# Side-chain recognition between a minibinder and a YmaF family protein

The target is a YmaF family protein from Eubacteriales, possibly a single domain of it: MYTKPYDCRKQKHVHEITGSTKIFNECDDCHNHRFCTVSGEAIYTNDKRDHFHEVKFHTDFSDEHFHEFCGKTSGAINVGNGKHVHFLKDFTEEEDGHKHEFQVATVIESPIDFKKH

The starting design is a 70-residue minibinder: SNPDEPVDARAVHRRLLEENADLSEEDRAILRNFYREFLKFVGSSSGIVTKMEADMFATVFMEIAADLKG

Predicted starting complex, target first:
């Protein structure tokens, strides 16, 4: 197996993500969930002109269950000063016979490149 | 509060820009572009979004504005 040597001076960035799901409301079951996580490192498109991040989380435990999620963000949205954010809109994995839609934006990336020489 | 309540994101955006009138025109253009990307993301051509979407927009808007002020 061939692997590329890791270069710690070229650390890729990640994003913190905090959000809540939309309310599930059927019959007498009305609830939602919250989540807080950190994305995977940037994954660039084949042409290297854009990137996305993998996202994995468990929601809080609420209404006697929790949901998991595994997916990926949108491409980058430039927000000035060489910084960016991402959007993510998807559904949690099914649990207890249902799933929740959620929509979230990431915070600005971290760590920011500290080597400007 | 009801996270699915309809909200006029255009009015929210206008108010947030007015509250940050001390930013340069270049910086306000960045915030206008973020608004356009947000509307595209949520799929709203009218500017009507959910309260959850509007709160998300406002939170990130304020982070961007604070970073631009430096």
């Amino acid at each position: 197996m061939y692997t590329k040597p890791y270069d710690c001076r070229k650390q890729k960035h990640v994003h913190e993500i905090t959000g809540s799901t939309k309310i599930f409301n059927e019959c007498d079951d009305c609830h939602n969930h919250r989540f807080c996580t950190v994305s995977g490192e940037a994954i660039y498109t084949n042409d290297k002109r854009d990137h996305f991040h993998e996202v994995k989380f468990h929601t809080d435990f609420s209404d006697e269950h929790f949901h998991e999620f595994c997916g990926k963000t949108s491409g980058a949205i430039n927000v000035g000063n060489g910084k960016h954010v991402h959007f993510l809109k998807d559904f949690t994995e099914e649990e207890d016979g249902h799933k929740h839609e959620f929509q979230v934006a990431t915070v600005i990336e971290s760590p920011i490149d500290f080597k400007k020489h | 509060s009801n996270p699915d309540e309809p909200v006029d994101a255009r009015a929210v955006h206008r108010r947030l820009l007015e509250e940050n009138a001390d930013l340069s025109e270049e910086d306000r253009a960045i915030l206008r572009n973020f608004y356009r990307e947000f509307l595209k993301f949520v799929g709203s051509s009218s500017g009507i979004v959910t309260k959850m979407e509007a709160d998300m927009f406002a939170t990130v808007f304020m982070e961007i504005a604070a970073d631009l002020k430096g």

The site is a surface of β-strands bordered by loops. The binder's helix 2 lies against target I77, V79, G80 and F87 through K89. Helix 3 covers target Q103 through A105 and reaches K22, N81, K83, V107 and I108, while the binder's N-terminal loop meets target I23.

All structures and outcomes here are computed predictions, untested by experiment. Each trial mutates the running best, initially the starting design, and is compared with it.

## 1. M56I

Binder M56, in helix 3, rests against target F87, V104 and A105. With isoleucine, the modelled interface is about as good as before, and methionine stays. I56 keeps V104 and A105 but no longer reaches F87. New contacts may compensate: binder F34, F38 and M52 meet target V85, F87 and S20, respectively.

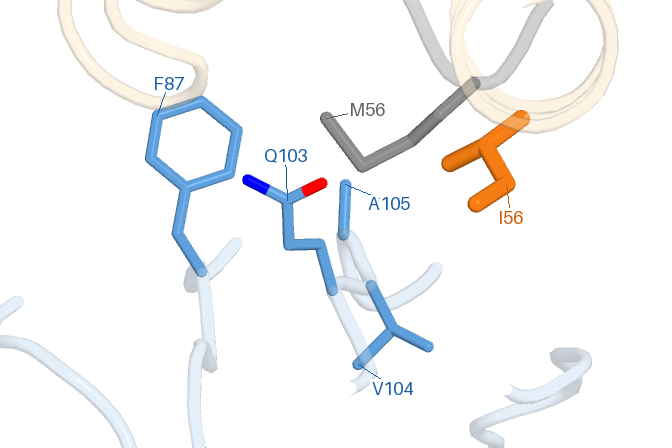
M56I, with the old side chain gray, the new one orange, and target F87, Q103, V104 and A105 blue. Only one of the repeated predictions is pictured each time, with dashes for its possible hydrogen bonds; a bond that most other predictions lack is treated as absent in the text.

## 2. F34K and E53W

Binder F34, in helix 2, contacts target F87, and E53, in helix 3, hydrogen-bonds to target Q103. The predicted effect is negative, and the pair is discarded. The variant cannot be placed reliably on the target. A charge beside the aromatic ring, the removal of a hydrogen-bonding carboxylate, or both could be responsible.

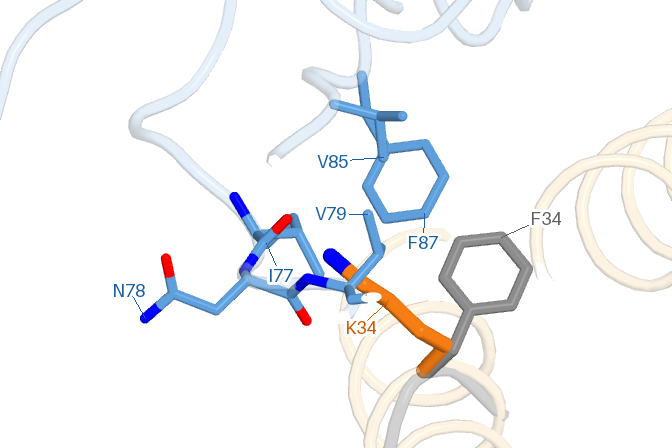
F34K laid onto the earlier pose, near target I77, V79, V85 and F87.

## 3. P3D

P3, in the binder's N-terminal loop, leans on target I23. The mutation makes little difference and is not kept. D3 only grazes target I23, N32 and R34, suggesting that the proline's contact contributes little here.

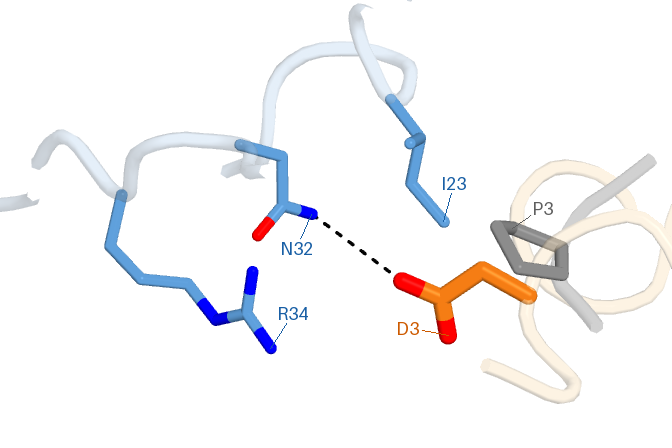
P3D beside target I23, N32 and R34.

## 4. E37F and L68T

Binder E37, in helix 2, lies against target I77, while L68, near the end of helix 3, brushes target V79 and N81. The modelled interface deteriorates, so both mutations are dropped. No dependable binding geometry emerges. Phenylalanine might seem a natural partner for I77, but its effect cannot be separated from that of L68T.

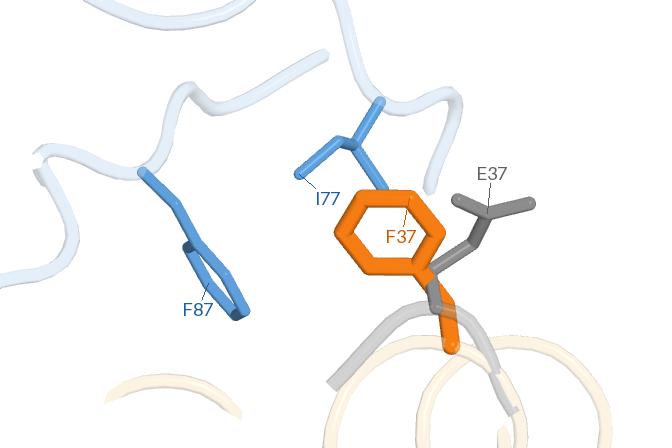
E37F beside target I77 and F87.

## 5. E37W

The binder glutamate next to target I77 now changes alone. The predicted effect is negative, and E37 remains. With the binder's position uncertain, the reason is an inference: a large ring may not fit here, whereas glutamate can lay its methylene groups on I77 and leave its charge in water.

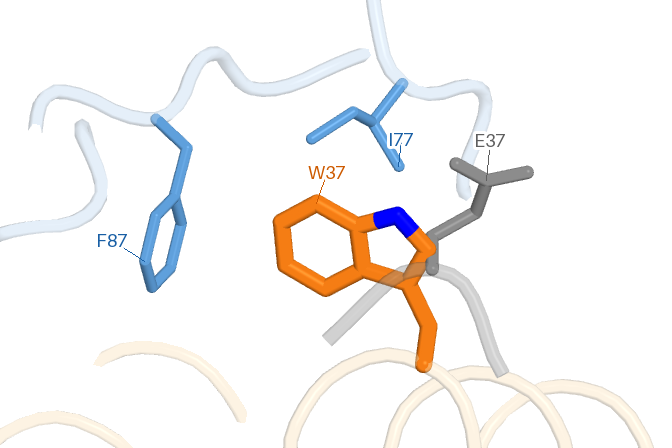
E37W beside target I77 and F87.

## 6. I30V

Binder I30, in helix 2, touches target V79 and G80. Shortening it leaves the modelled interface roughly level, and the running best stands. V30 keeps V79 and loses G80, so the glycine contact appears dispensable.

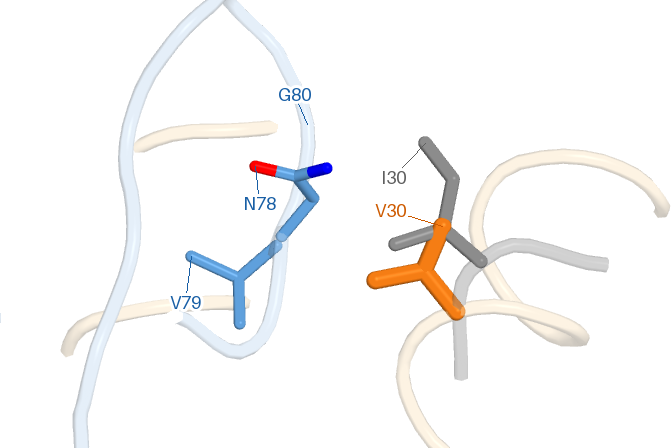
I30V beside target N78, V79 and G80.

## 7. I64W and D67Y

In binder helix 3, I64 contacts target V79. D67 hydrogen-bonds to target N81, forms a salt bridge with K83 and touches I108. With both made aromatic, the modelled interface deteriorates, and neither mutation is retained. The variant has no trustworthy placement, perhaps through crowding or the loss of aspartate's polar interactions.

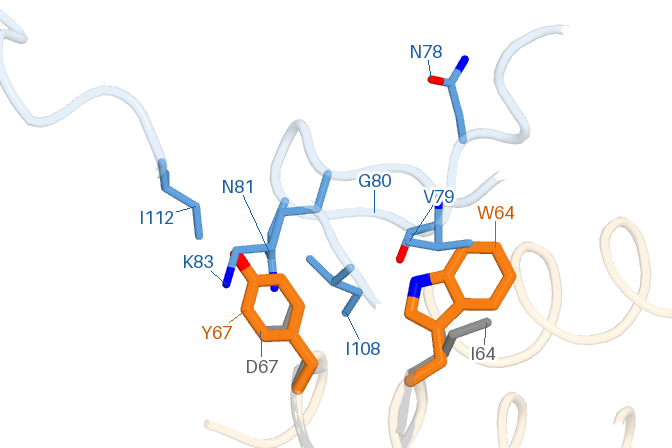
I64W and D67Y laid onto the earlier pose, near target V79, N81, K83 and I108.

## 8. F38Y and I64V

Binder F38, in helix 2, just reaches target F87, and I64 sits on target V79. The predicted effect is neutral, and the pair is set aside. Y38 remains marginal and V64 still meets V79, although binder M56 loses F87. These conservative changes probably preserve enough of the nonpolar surface.

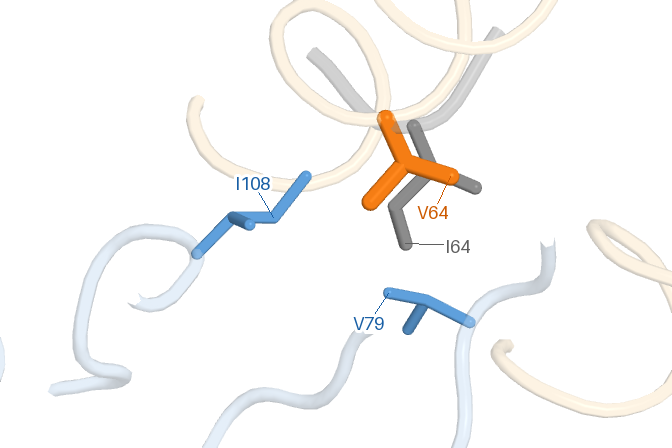
I64V beside target V79 and I108.

## 9. F34K and D67T

Binder F34 adjoins target F87, and D67 engages target N81, K83 and I108. Together the mutations have a negative predicted effect and are rejected. The arrangement of the complex is left in doubt. F34K is shared with trial 2, which casts suspicion on the lysine without isolating it.

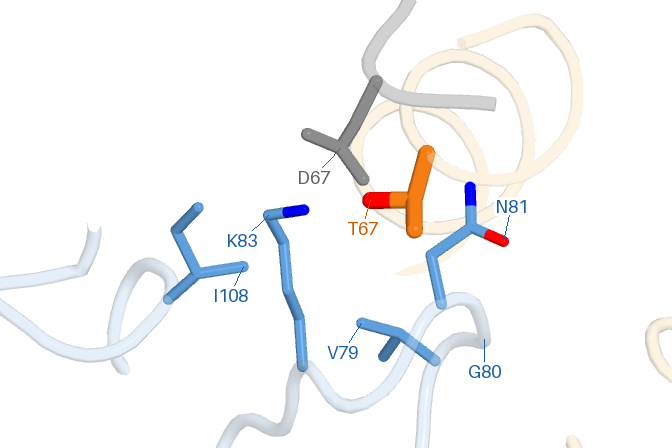
D67T near target N81, K83 and I108.

## 10. F41Y and L68Q

Binder F41, in helix 2, spans target F87, L88 and K89, while L68 skims target V79 and N81. The modelled interface holds about steady, and the running best is unchanged. Y41 keeps the ring's contacts and adds hydrogen bonds to the backbone of L88 and K89; Q68 grazes N81. The new bonds may only repay the cost of taking the hydroxyl out of water.

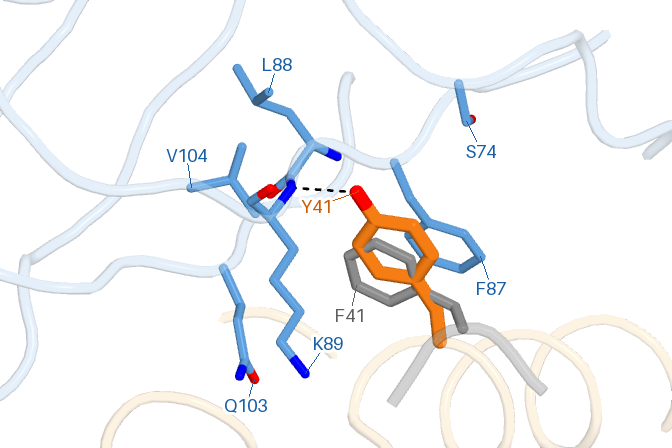
F41Y near target F87, L88 and K89.

## 11. F34E and I64M

Binder F34 and I64 make nonpolar contacts with target F87 and V79, respectively. Replacing them causes the modelled interface to deteriorate, and both original residues stay. No reliable contacts can be assigned. Either sign of charge at position 34 has now accompanied a setback, consistent with a preference for a nonpolar residue, though I64M may contribute.

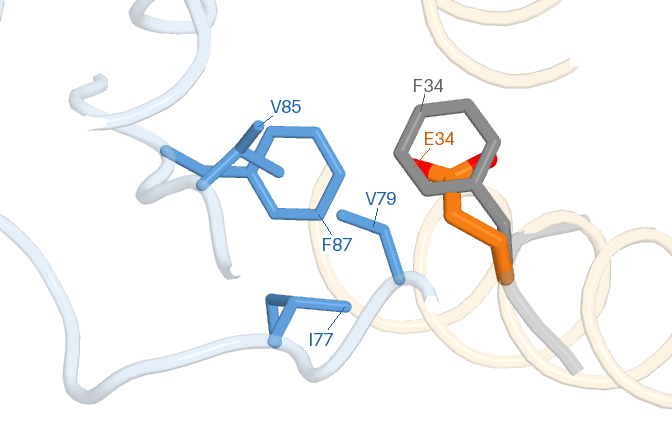
F34E laid onto the earlier pose, near target I77, V79, V85 and F87.

## 12. I64R

Binder I64, against target V79, becomes arginine. The predicted effect is negative, so isoleucine is retained. The binder finds no well-defined position. Since valine is tolerated in trial 8, a long, charged side chain probably suits this nonpolar spot less than a compact aliphatic one.

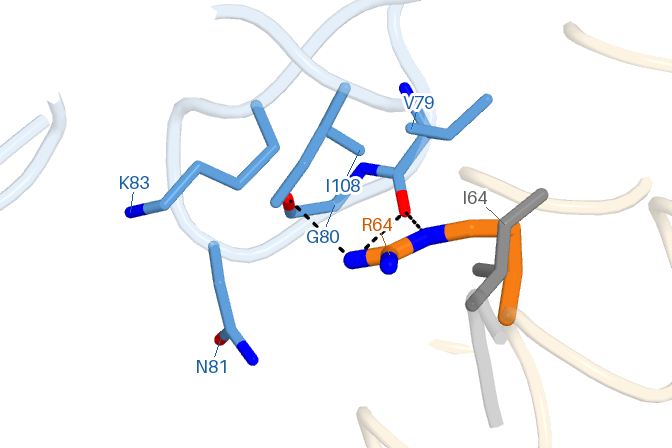
I64R near target V79, N81, K83 and I108.

## 13. V60T

Binder V60, in helix 3, makes only glancing contact with target V85, A105 and T106. The modelled interface improves greatly, and V60T enters the running best. T60 settles against A105, while binder D67 loses its hydrogen bond to target N81. Threonine has nearly valine's shape, with a hydroxyl replacing a methyl group, and that hydroxyl may suit the polar backbone of the target strand. The contact changes alone do not explain so large a gain.

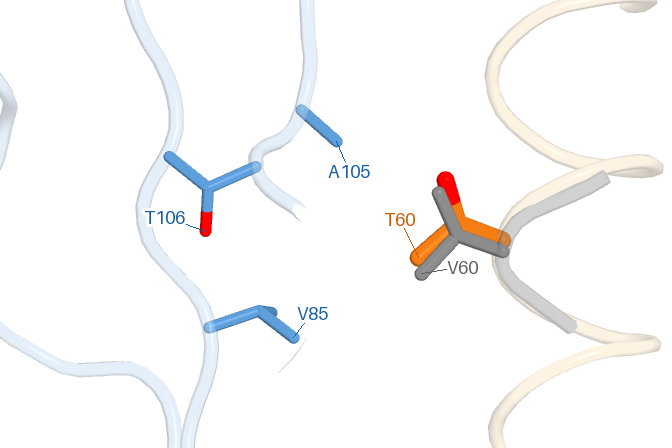
V60T beside target V85, A105 and T106.

## 14. D4Q and F34I

D4, in the binder's loop, lightly touches target K22, and F34 lies on target F87. The predicted effect is negative, and neither mutation goes forward. Q4 has no stable partner, and I34 meets target V79 as the binder shifts. Binder E26 and I30 gain target N81 and K83, respectively, but E53 loses target Q103 and M56 loses F87. Hydrophobicity alone may be insufficient at position 34, although D4Q could share the blame.

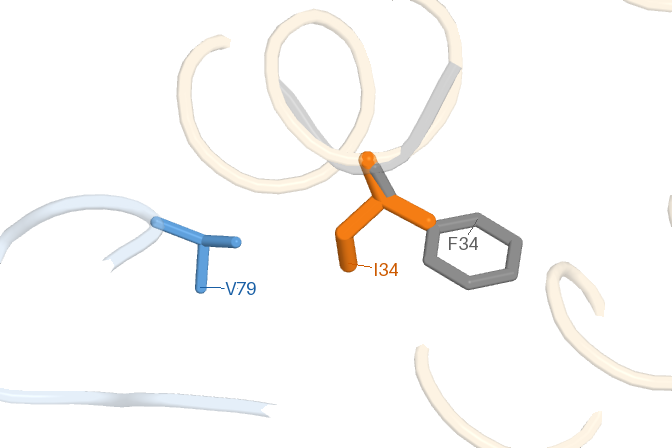
F34I beside target V79, with the old binder laid onto the new pose.

## 15. E37D and F38V

In binder helix 2, E37 contacts target I77 and F38 sits at the fringe of target F87. Shrinking both has no appreciable predicted effect, and the running best stays. D37 still reaches I77, and V38 now rests against F87. Alongside trials 4 and 5, this suggests that position 37 accepts acidic side chains more readily than bulky rings.

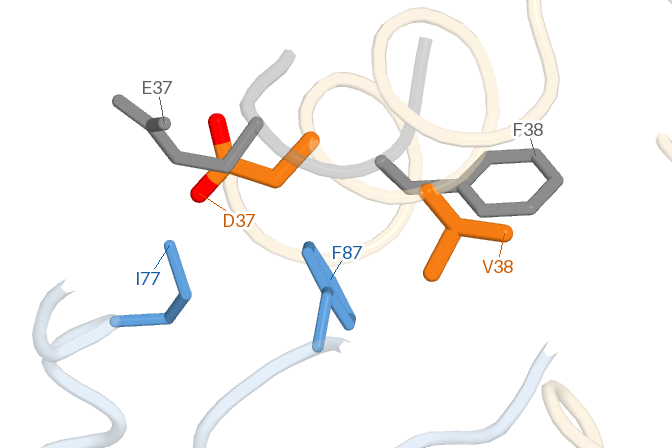
E37D and F38V beside target I77 and F87.

## 16. D67E and L68W

Binder D67 forms a salt bridge with target K83 and touches I108, while L68 brushes target V79, G80 and N81. The modelled interface deteriorates sharply, and the pair is discarded. The variant lacks a credible docking position. Tryptophan may crowd the target near G80, or the longer acid may disturb the salt bridge; this trial cannot distinguish them.

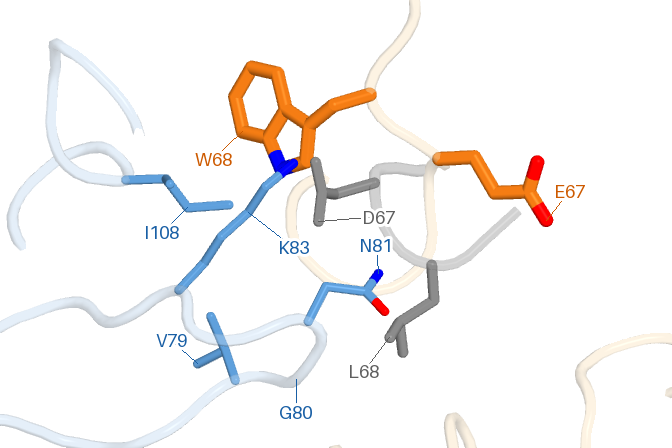
D67E and L68W laid onto the earlier pose, near target V79, G80, N81, K83 and I108.

## 17. P3D and M52H

Binder P3 contacts target I23, and M52, in helix 3, contacts target K22. The predicted effect is positive, and both mutations join the running best. D3 lies against K22 and I23 and hydrogen-bonds to the I23 backbone. H52 bonds to the backbone of target S20 and touches K22, F102 and Q103. Binder D4 gains a salt bridge with K22, and E53 trades its hydrogen bond to Q103 for a salt bridge with target K89.

This polar network plausibly explains the gain. P3D alone is neutral in trial 3, hinting at a role for histidine, but that design lacks T60 and the two mutations may cooperate.

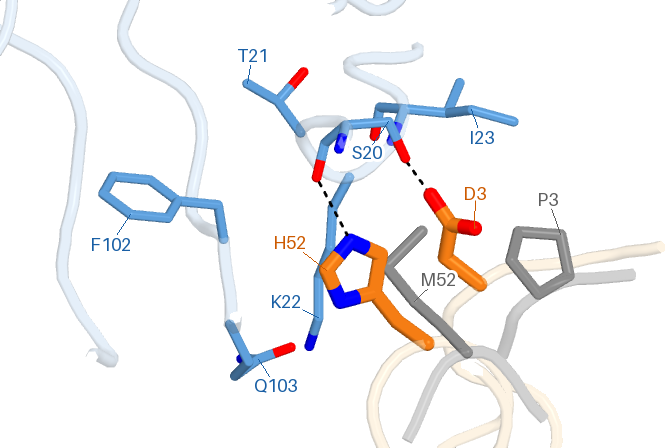
P3D and M52H near target S20, K22, I23, F102 and Q103.

## 18. S1K and D67E

S1, at the binder's N terminus, grazes target I23, and D67 pairs with target K83 while touching I108. The modelled interface improves by a wide margin, and both mutations are carried forward. K1 still only grazes I23, and E67 keeps I108 but gives up K83. The binder shifts: its E26 hydrogen-bonds to target N81, and its I30 exchanges target G80 for K83. Binder D4 loses its salt bridge, and F41 loses target L88.

The gain may come from this reseating, though neither mutation is isolated. D67E is evidently acceptable here, so the loss in trial 16 probably involves L68W or the different background.

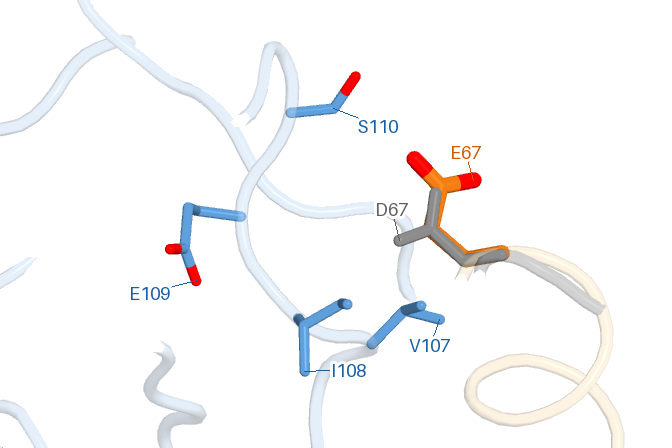
D67E near target V107, I108, E109 and S110, with the old binder laid onto the new pose.

## The final design and what the target favors

The best design overall carries S1K, P3D, M52H, V60T and D67E: KNDDEPVDARAVHRRLLEENADLSEEDRAILRNFYREFLKFVGSSSGIVTKHEADMFATTFMEIAAELKG

Its interface is confidently modelled and predicted to be far better than that of the starting design.

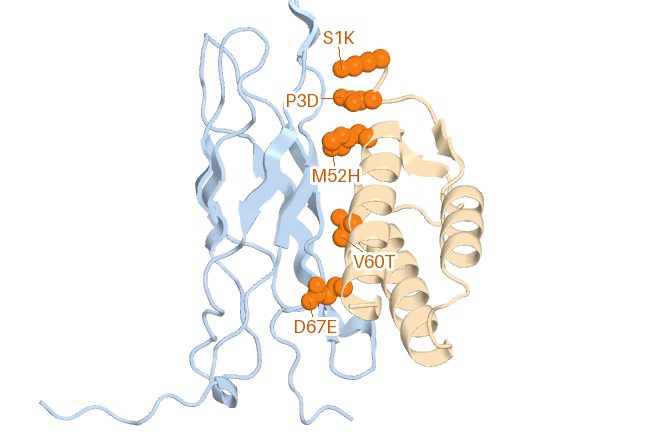
The final complex, with the target pale blue, the binder pale orange and the side chains that differ from the start as orange spheres.

The predictions favor a nonpolar center around target F87, covered by binder F34, F41 and M56. F34 also reaches target V85 and A105, and every variant replacing it fares worse, though always with a second mutation. Tyrosine at 41 and isoleucine at 56 are tolerated without benefit. Compact aliphatic residues suit binder position 30, against target V79 and K83, and position 64, which ends up against target V107 and I108.

Alongside this center, the predictions favor well-placed polar groups. The clearest is binder T60, which hydrogen-bonds to the backbone of target A105 in the final model. Binder D3 and N33 likewise bond to the backbone of target I23 and V79, while E26 and E63 bond to target N81 and T18. Binder H52, finally against target T21, K22 and Q103, and E67, against target I108, are each favored as part of a pair of mutations. Either acidic residue serves at binder position 37.

The predictions argue against tryptophan at binder position 37 and arginine at 64. Less certainly, because the evidence comes from paired mutations, they also disfavor a charge at 34 and bulky aromatic residues at 64, 67 and 68.